Nanobody substitutions against a Clostridium sigma-70 family RNA polymerase sigma factor

The starting design was a 123-residue nanobody modelled with all three CDR loops against helices of the sigma factor. Every structure here was computed, and each reported effect rests on a prediction of the interface, not a measurement.

Target sequence: MSSRIKDKKIENIVSMYYADMQNAEAYESKVRYYNENKHRMKRDFTKEIQDIKEIVSEIRFKNKHLEEIINSLAPEEKKYVELKYKCKFSVTQIEDKMYIKDRSYYRIRKKILNHLDSALYLN

Starting nanobody: QVQLQESGGGLVQAGGSLRLSCAASGRPLKLYVMGWFRQAPGKEREFVTAISQLGFSTNYADSVKGRFTISRDNAKNTAYLQMNSLKPEDTAVYYCAGGLLSGSPDPDSYSYWGQGTQVTVSS

A model of the two together, with the target as the first chain:
């Protein structure tokens, strides 16, 4: 697998991780909404809440290994990963927020992609 | 592992309707975002529509909006695609897909795929 294809695959995996975690958080917010509003709406949301909890559990279980890898990154590397893949900022925006320039940006990117490649066993 | 099987394809005249079914086995359908994709000969696989795990949100390709409706019945472990006002350009193999990302048009976001069912729309 070429380095560019492997890098794109890793970037997709990390981007999907953040999208999955955002979906889980949105479902958790819906459970809070049901609990806060069940009396006013005069409805029993027990089945809906249980189904949501099962969905969230599946999302979090699928992503547990990647979550552990990301949480193990150095603080600046974790910041980069969040800005790039969670927030989807451009190179220029990331450089501004991290107070770095192109040379440091691409060095950090390469280091992170190599770390993730090794940790995910993508070879 | 969830296994997906499409049914309901066939030959229909332009202006007609078909209803496709996607039956899940192995795991509960409610755990997955369900999507429909299609592939005409010589073309890339194209997003048609998706529905979230509990049906709270849907996404449709512009080319099918107003004509196609996605639905799901989690108790029967089945998703559906109602196709109305069919056109010859809707002719394709239709695939159902399962994933965790809500409403994604990106086929890489889906981990599980059916074998496909042929839909042919004659003029």
């Amino acid at each position: 697998m070429s380095s560019r294809i492997k890098d794109k695959k890793i970037e997709n995996i990390v981007s999907m991780y953040y999208a999955d975690m955002q979906n889980a958080e949105a479902y958790e917010s819906k459970v809070r909404y049901y609990n806060e509003n069940k009396h006013r709406m005069k409805r029993d949301f027990t089945k809906e809440i249980q189904d949501i909890k099962e969905i969230v559990s599946e999302i979090r279980f699928k992503n547990k290994h990647l979550e552990e890898i990301i949480n193990s990154l150095a603080p600046e590397e974790k910041k980069y990963v969040e800005l790039k893949y969670k927030c989807k900022f451009s190179v220029t925006q990331i450089e501004d927020k991290m107070y770095i320039k192109d040379r440091s940006y691409y060095r950090i990117r390469k280091k992170i992609l190599n770390h993730l490649d090794s940790a995910l066993y993508l070879n | 592992q969830v296994q997906l099987q499409e049914s309901g394809g066939g030959l229909v005249q332009a202006g007609g309707s078909l209803r496709l079914s996607c039956a899940a086995s192995g795991r509960p359908l409610k755990l997955y975002v369900m999507g429909w994709f299609r592939q005409a000969p010589g073309k890339e696989r194209e997003f048609v529509t998706a529905i979230s795990q509990l049906g709270f949100s849907t996404n449709y390709a512009d080319s099918v909006k107003g004509r196609f409706t996605i639905s799901r019945d989690n108790a029967k472990n089945t998703a559906y695609l109602q196709m109305n006002s069919l056109k010859p350009e809707d002719t394709a193999v239709y695939y159902c897909a399962g994933g965790l990302l809500s409403g994604s048009p990106d086929p890489d976001s889906y981990s599980y795929w059916g074998q496909g069912t042929q839909v042919t729309v004659s003029s």

Numbering runs sequentially along each chain, not by an antibody scheme. In CDR1, Arg27 and Lys30 formed salt bridges to target acids, with Leu31 packed alongside. In CDR2, Gln53, Leu54 and Phe56 covered the target's Tyr27, Ile52 and Ile55. In CDR3, Leu100 lay against target Ile59 and Lys62, and Leu101 against Met16, Ala19 and Asp20. Each mutant was compared with the parent sequence, the best nanobody up to that point.

With tryptophan in place of Phe56, valine in place of Leu100 and serine in place of Gly103, the binder was predicted to underperform the parent sequence. The larger ring additionally reached target Ile52, but Val100 kept only target Lys62, losing Ile59 and the backbone hydrogen bond to Asn23. Ser103 made no lasting contact.

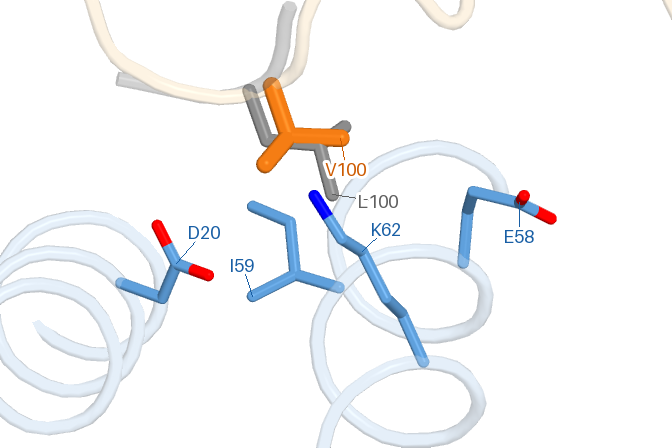
Valine in place of Leu100 near target Asp20, Glu58, Ile59 and Lys62, with the old side chain gray, the new orange and the target blue. The close-ups each come from a single predicted structure, whose polar contacts are dashed; the text counts only contacts that most of the models share.

According to the prediction, the mutant with tryptophan in place of Leu100, tyrosine in place of Leu101 and aspartate in place of Ser102 bound far worse. No reliable pose emerged. Both leucines had rested on the target helices, where aromatic rings may have been too bulky.

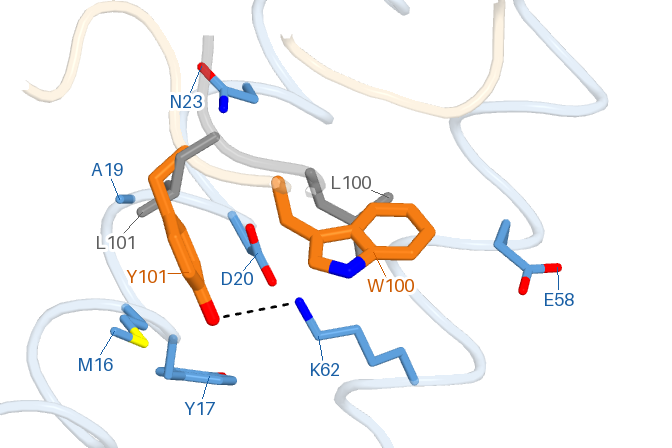
Tryptophan at 100 and tyrosine at 101 near target Met16, Asp20, Asn23 and Lys62.

Introduced into the binder, aspartate in place of Gln53 and valines in place of Leu100 and Leu101 severely compromised predicted affinity, leaving the pose uncertain. Gln53 had hydrogen-bonded to target Tyr27 and packed against Ile55. Aspartate is shorter and charged, plausibly a poor fit beside that greasy patch.

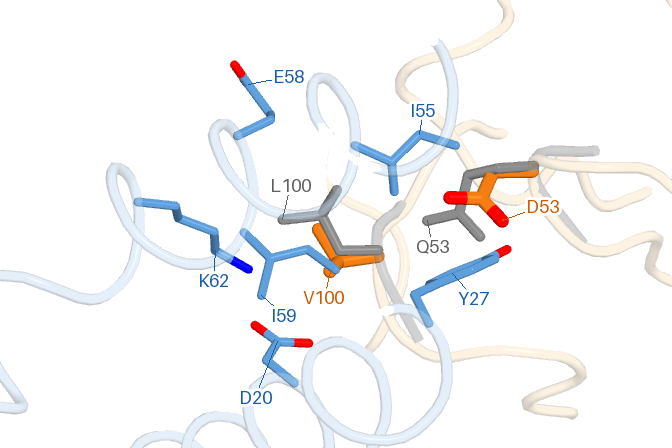
Valine at 100 and aspartate at 53, laid onto the parent's pose, near target Tyr27, Ile55 and Ile59.

For tryptophan in place of Arg27, glycine in place of Asp108 and aspartate in place of Ser109, the computed verdict was strongly unfavorable, with no dependable placement. Tryptophan could not reproduce the arginine's salt bridge to target Glu58, a likely cost, since the other two residues had only grazed the target.

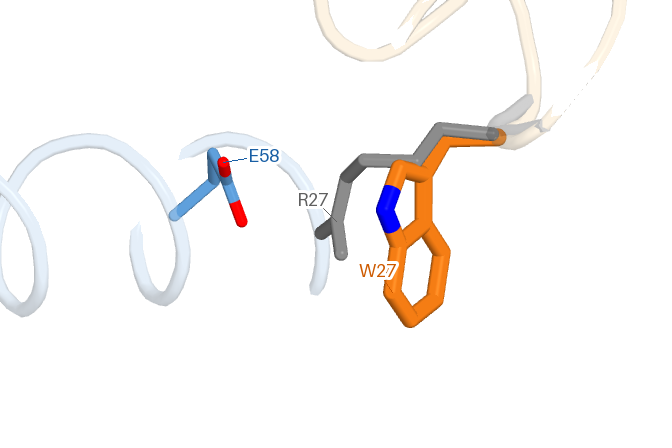
Tryptophan at 27, laid onto the parent's pose, near target Glu58.

With proline in place of Tyr32, tyrosine in place of Leu101 and lysine in place of Ser102, the modelled binder fell far behind the parent sequence and found no settled pose. Tyr32 had hardly met target Glu58, but proline might have distorted CDR1, and tyrosine again put a ring where leucine had fitted against target Ala19.

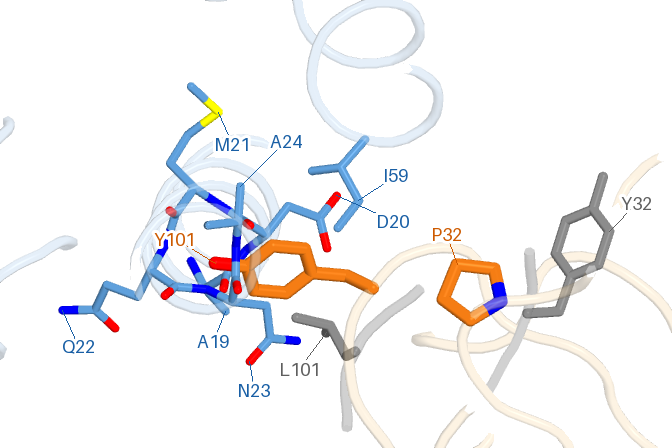
Tyrosine at 101 and proline at 32, laid onto the parent's pose, near target Ala19, Asp20 and Asn23.

The mutant with tryptophan in place of Phe56, valine in place of Leu100 and aspartate in place of Ser102 was predicted to bind better, and became the parent sequence. Trp56 added target Ile52 to Tyr27 and Lys30, while Val100 packed against target Asp20, Ile59 and Lys62, without the hydrogen bond to Asn23. Binder Tyr32 settled onto Glu58, and Leu101 left Asp20. This mutant differed from the first only at 102 and 103, so those positions evidently mattered, perhaps through loop shape, although Asp102 merely brushed target Asn23.

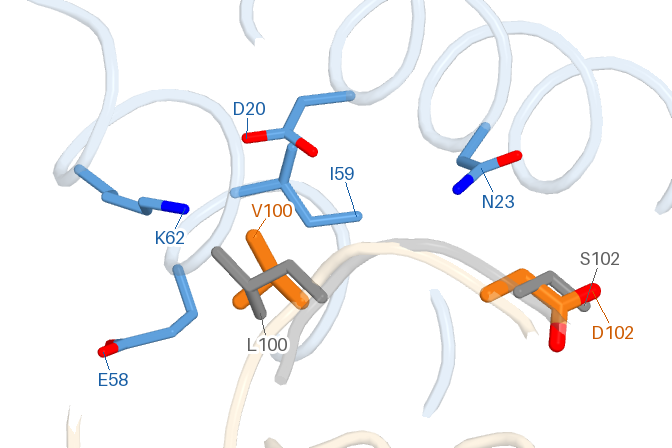
Valine at 100 and aspartate at 102 near target Asp20, Asn23, Ile59 and Lys62.

Introducing asparagine in place of Lys30, tryptophan in place of Leu54 and tyrosine in place of Trp56 sharply lowered expected affinity, and no trustworthy pose remained. The binder's lysine had sat near the like-charged target Lys47, but it had also bridged Asp51 and Glu54, which neutral asparagine could not do. Tryptophan may also have crowded target Ile55.

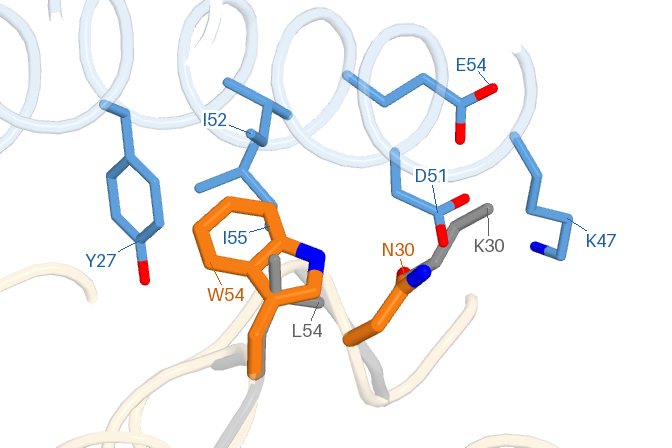
Tryptophan at 54 and asparagine at 30, laid onto the parent's pose, near target Asp51, Glu54 and Ile55.

For threonine in place of Leu31, methionine in place of Leu54 and valine in place of Asp106, the predicted verdict was heavily unfavorable, with the placement unresolved. Leu31 had lain along target Glu54 and Glu58, and Leu54 against Ile55. Short, polar threonine and flexible methionine may have filled those spaces less well.

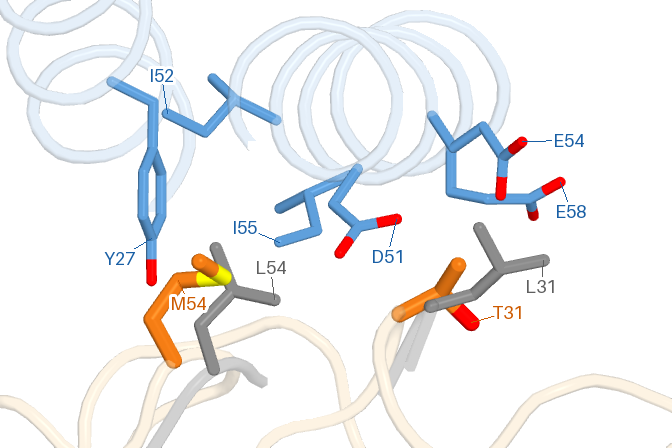
Methionine at 54 and threonine at 31 near target Glu54, Ile55 and Glu58.

With arginine in place of Lys30, leucine in place of Gln53 and phenylalanine in place of Trp56, the binder appeared much weaker in the model, without a credible pose. Arginine preserved the charge and phenylalanine had served in the starting design, which cast suspicion on leucine, whose side chain could not hydrogen-bond to target Tyr27.

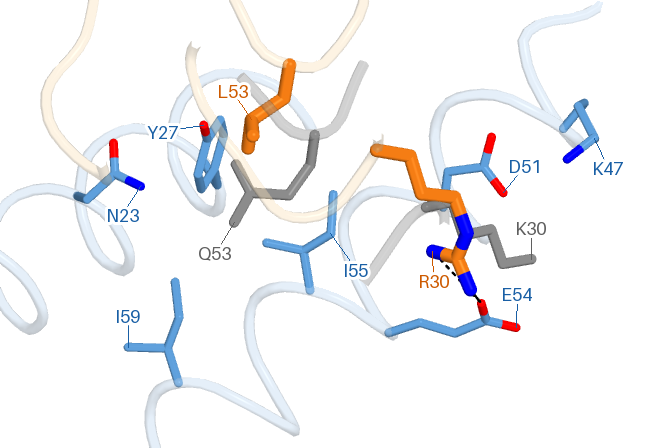
Leucine at 53 and arginine at 30 near target Tyr27, Asp51, Glu54 and Ile55.

According to the prediction, the mutant with tryptophan in place of Tyr32, alanine in place of Leu54 and serine in place of Asp108 bound far worse, its position undefined. Tyr32 had by then been hydrogen-bonding to target Glu58. Tryptophan lacked its hydroxyl, and alanine was probably too short to cover target Ile55.

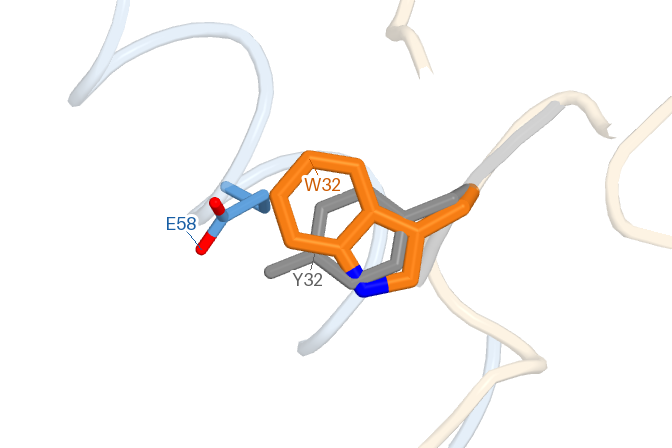
Tryptophan at 32, laid onto the parent's pose, near target Glu58.

Together, glycine in place of Val33, isoleucine in place of Met34 and glycine in place of Asp102 improved predicted affinity, and this mutant became the parent sequence. Positions 33 and 34 had no stable target contact before or after, and 102 still only skimmed target Asn23. The gains lay elsewhere: binder Leu31 packed against target Ile55, Leu101 against Asn23, and Asp108 hydrogen-bonded to Asn12. The loops may have reseated, though no single substitution could be credited.

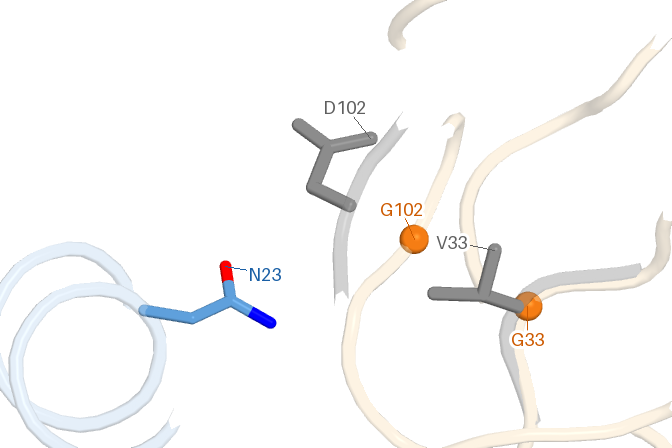
Glycines at 102 and 33, with target Asn23.

For glycine in place of Leu31, arginine in place of Ser109 and leucine in place of Ser111, the computed verdict was strongly unfavorable, and no firm pose was found. Both serines had been peripheral, so the likelier cause was losing the leucine that spanned target Glu54, Ile55 and Glu58.

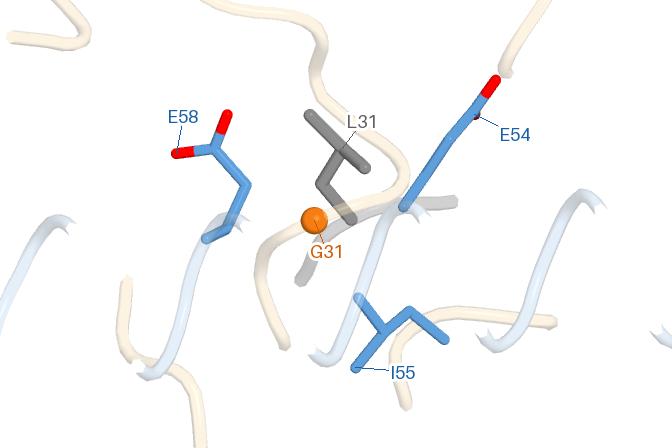
Glycine at 31 near target Glu54, Ile55 and Glu58.

With lysine in place of Gln53, glutamine in place of Val100 and methionine in place of Leu101, the binder was predicted to trail far behind, with no convincing placement. Val100 had nestled among target Asp20, Glu58, Ile59 and Lys62, its backbone hydrogen-bonded to Asn23. Longer, polar glutamine may have disturbed that fit, while lysine brought charge beside target Tyr27 and Ile55.

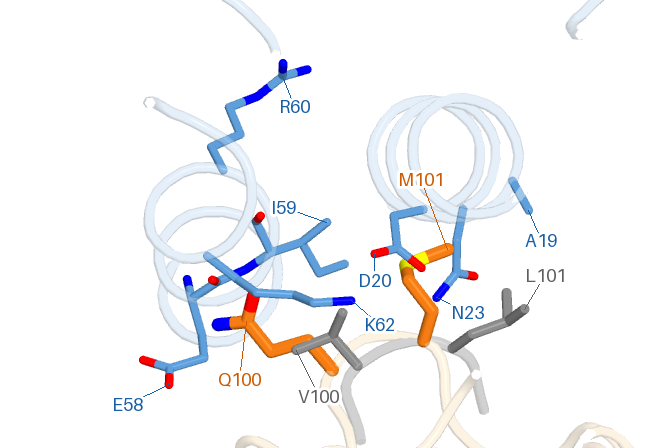
Glutamine at 100 and methionine at 101, laid onto the parent's pose, near target Ala19, Asn23, Ile59 and Lys62.

The mutant with phenylalanine in place of Tyr32, isoleucine in place of Trp56 and arginine in place of Ser109 bound far worse in the prediction, leaving its pose in doubt. Phenylalanine removed the hydroxyl available to target Glu58, and isoleucine presumably could not match a flat ring across target Tyr27, Lys30 and Ile52.

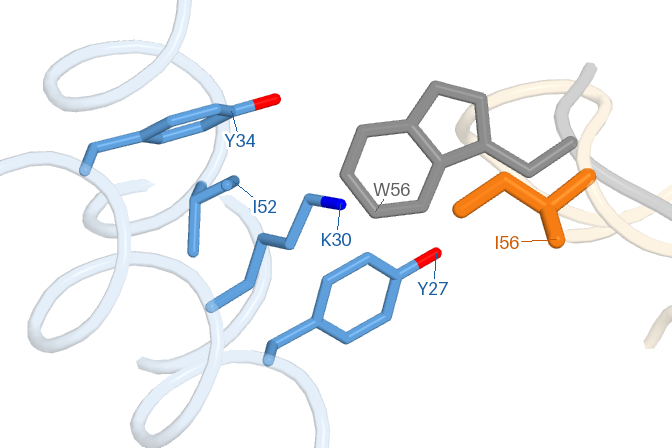
Isoleucine at 56, laid onto the parent's pose, near target Tyr27, Lys30 and Ile52.

Introduced together, histidine in place of Lys30, leucine in place of Gln53 and histidine in place of Val100 greatly reduced predicted affinity and gave no secure pose. Mostly neutral histidine was unlikely to sustain the salt bridges to target Asp51 and Glu54, or to fit the valine's niche by Ile59. Leucine again lacked the glutamine's hydrogen-bonding amide.

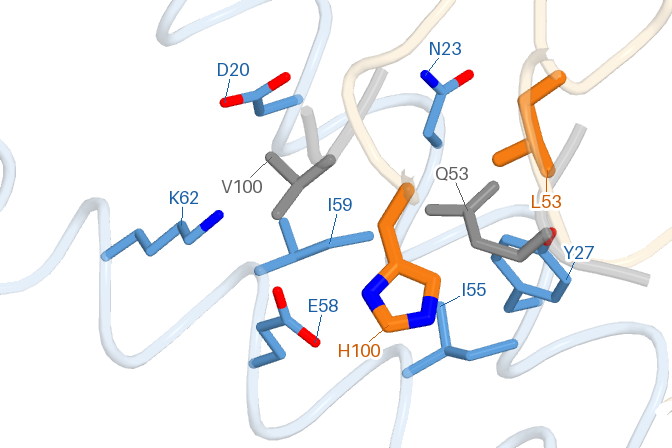
Histidine at 100 and leucine at 53 near target Tyr27, Ile55, Ile59 and Lys62.

For leucine in place of Arg27, methionine in place of Leu54 and asparagine in place of Asp106, the modelled verdict was markedly unfavorable, with the docking uncertain. Asp106 had scarcely reached target Asn12. Losing the charge opposite target Glu58 offered a plausible explanation, though methionine beside Ile55 could have contributed.

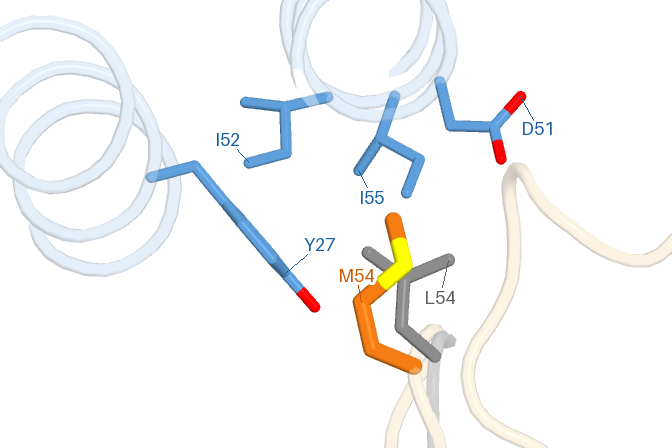
Methionine at 54, laid onto the parent's pose, near target Tyr27, Ile52 and Ile55.

With isoleucine in place of Gln53, phenylalanine in place of Trp56 and tyrosine in place of Leu101, the binder was expected to do far worse than the parent sequence, and no reliable pose emerged. Isoleucine offered target Tyr27 no side-chain hydrogen bond, phenylalanine probably gave up Ile52, and tyrosine may have crowded Ala19 and Asn23.

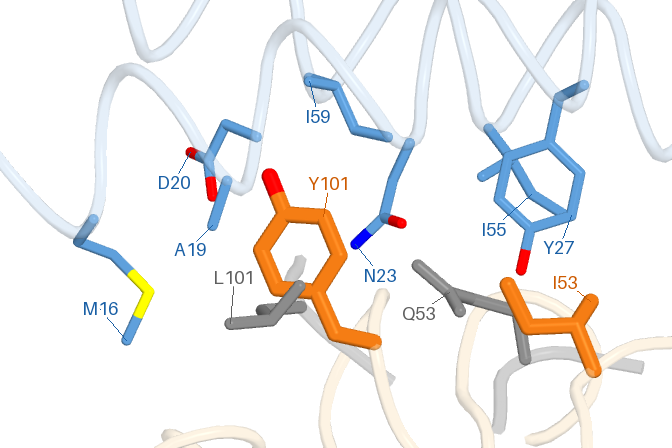
Tyrosine at 101 and isoleucine at 53 near target Ala19, Asn23, Tyr27 and Ile55.

The best design overall carried Gly33, Ile34, Trp56, Val100 and Gly102. It was predicted to bind far better than the start, with a confidently modelled interface.

Final nanobody: QVQLQESGGGLVQAGGSLRLSCAASGRPLKLYGIGWFRQAPGKEREFVTAISQLGWSTNYADSVKGRFTISRDNAKNTAYLQMNSLKPEDTAVYYCAGGVLGGSPDPDSYSYWGQGTQVTVSS

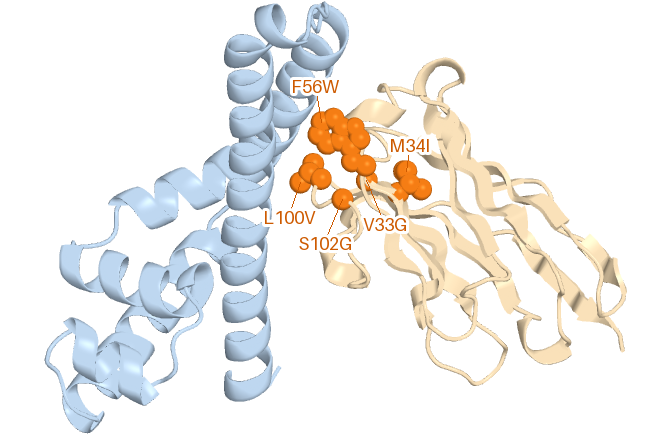
The whole final complex, with the target pale blue, the binder pale orange and the side chains that differ from the start as orange spheres.

Because substitutions came in threes, the lessons for single positions remain inferences. The predictions favored positive charge at binder Arg27 and Lys30, facing target Glu58, Asp51 and Glu54, and hydrogen bonds from binder Tyr32 to Glu58, Gln53 to Tyr27 and Asp108 to Asn12. They favored leucines at 31 and 54 over target Ile55, a broad aromatic at 56 reaching Ile52, and modest aliphatic side chains at 100 and 101 by Ile59 and Ala19. They disfavored mutants that removed those charges, replaced Gln53, shortened the leucines or put rings at 100 or 101. Both improvements kept the charged and hydrogen-bonding side chains and included changes at loop positions with little or no target contact.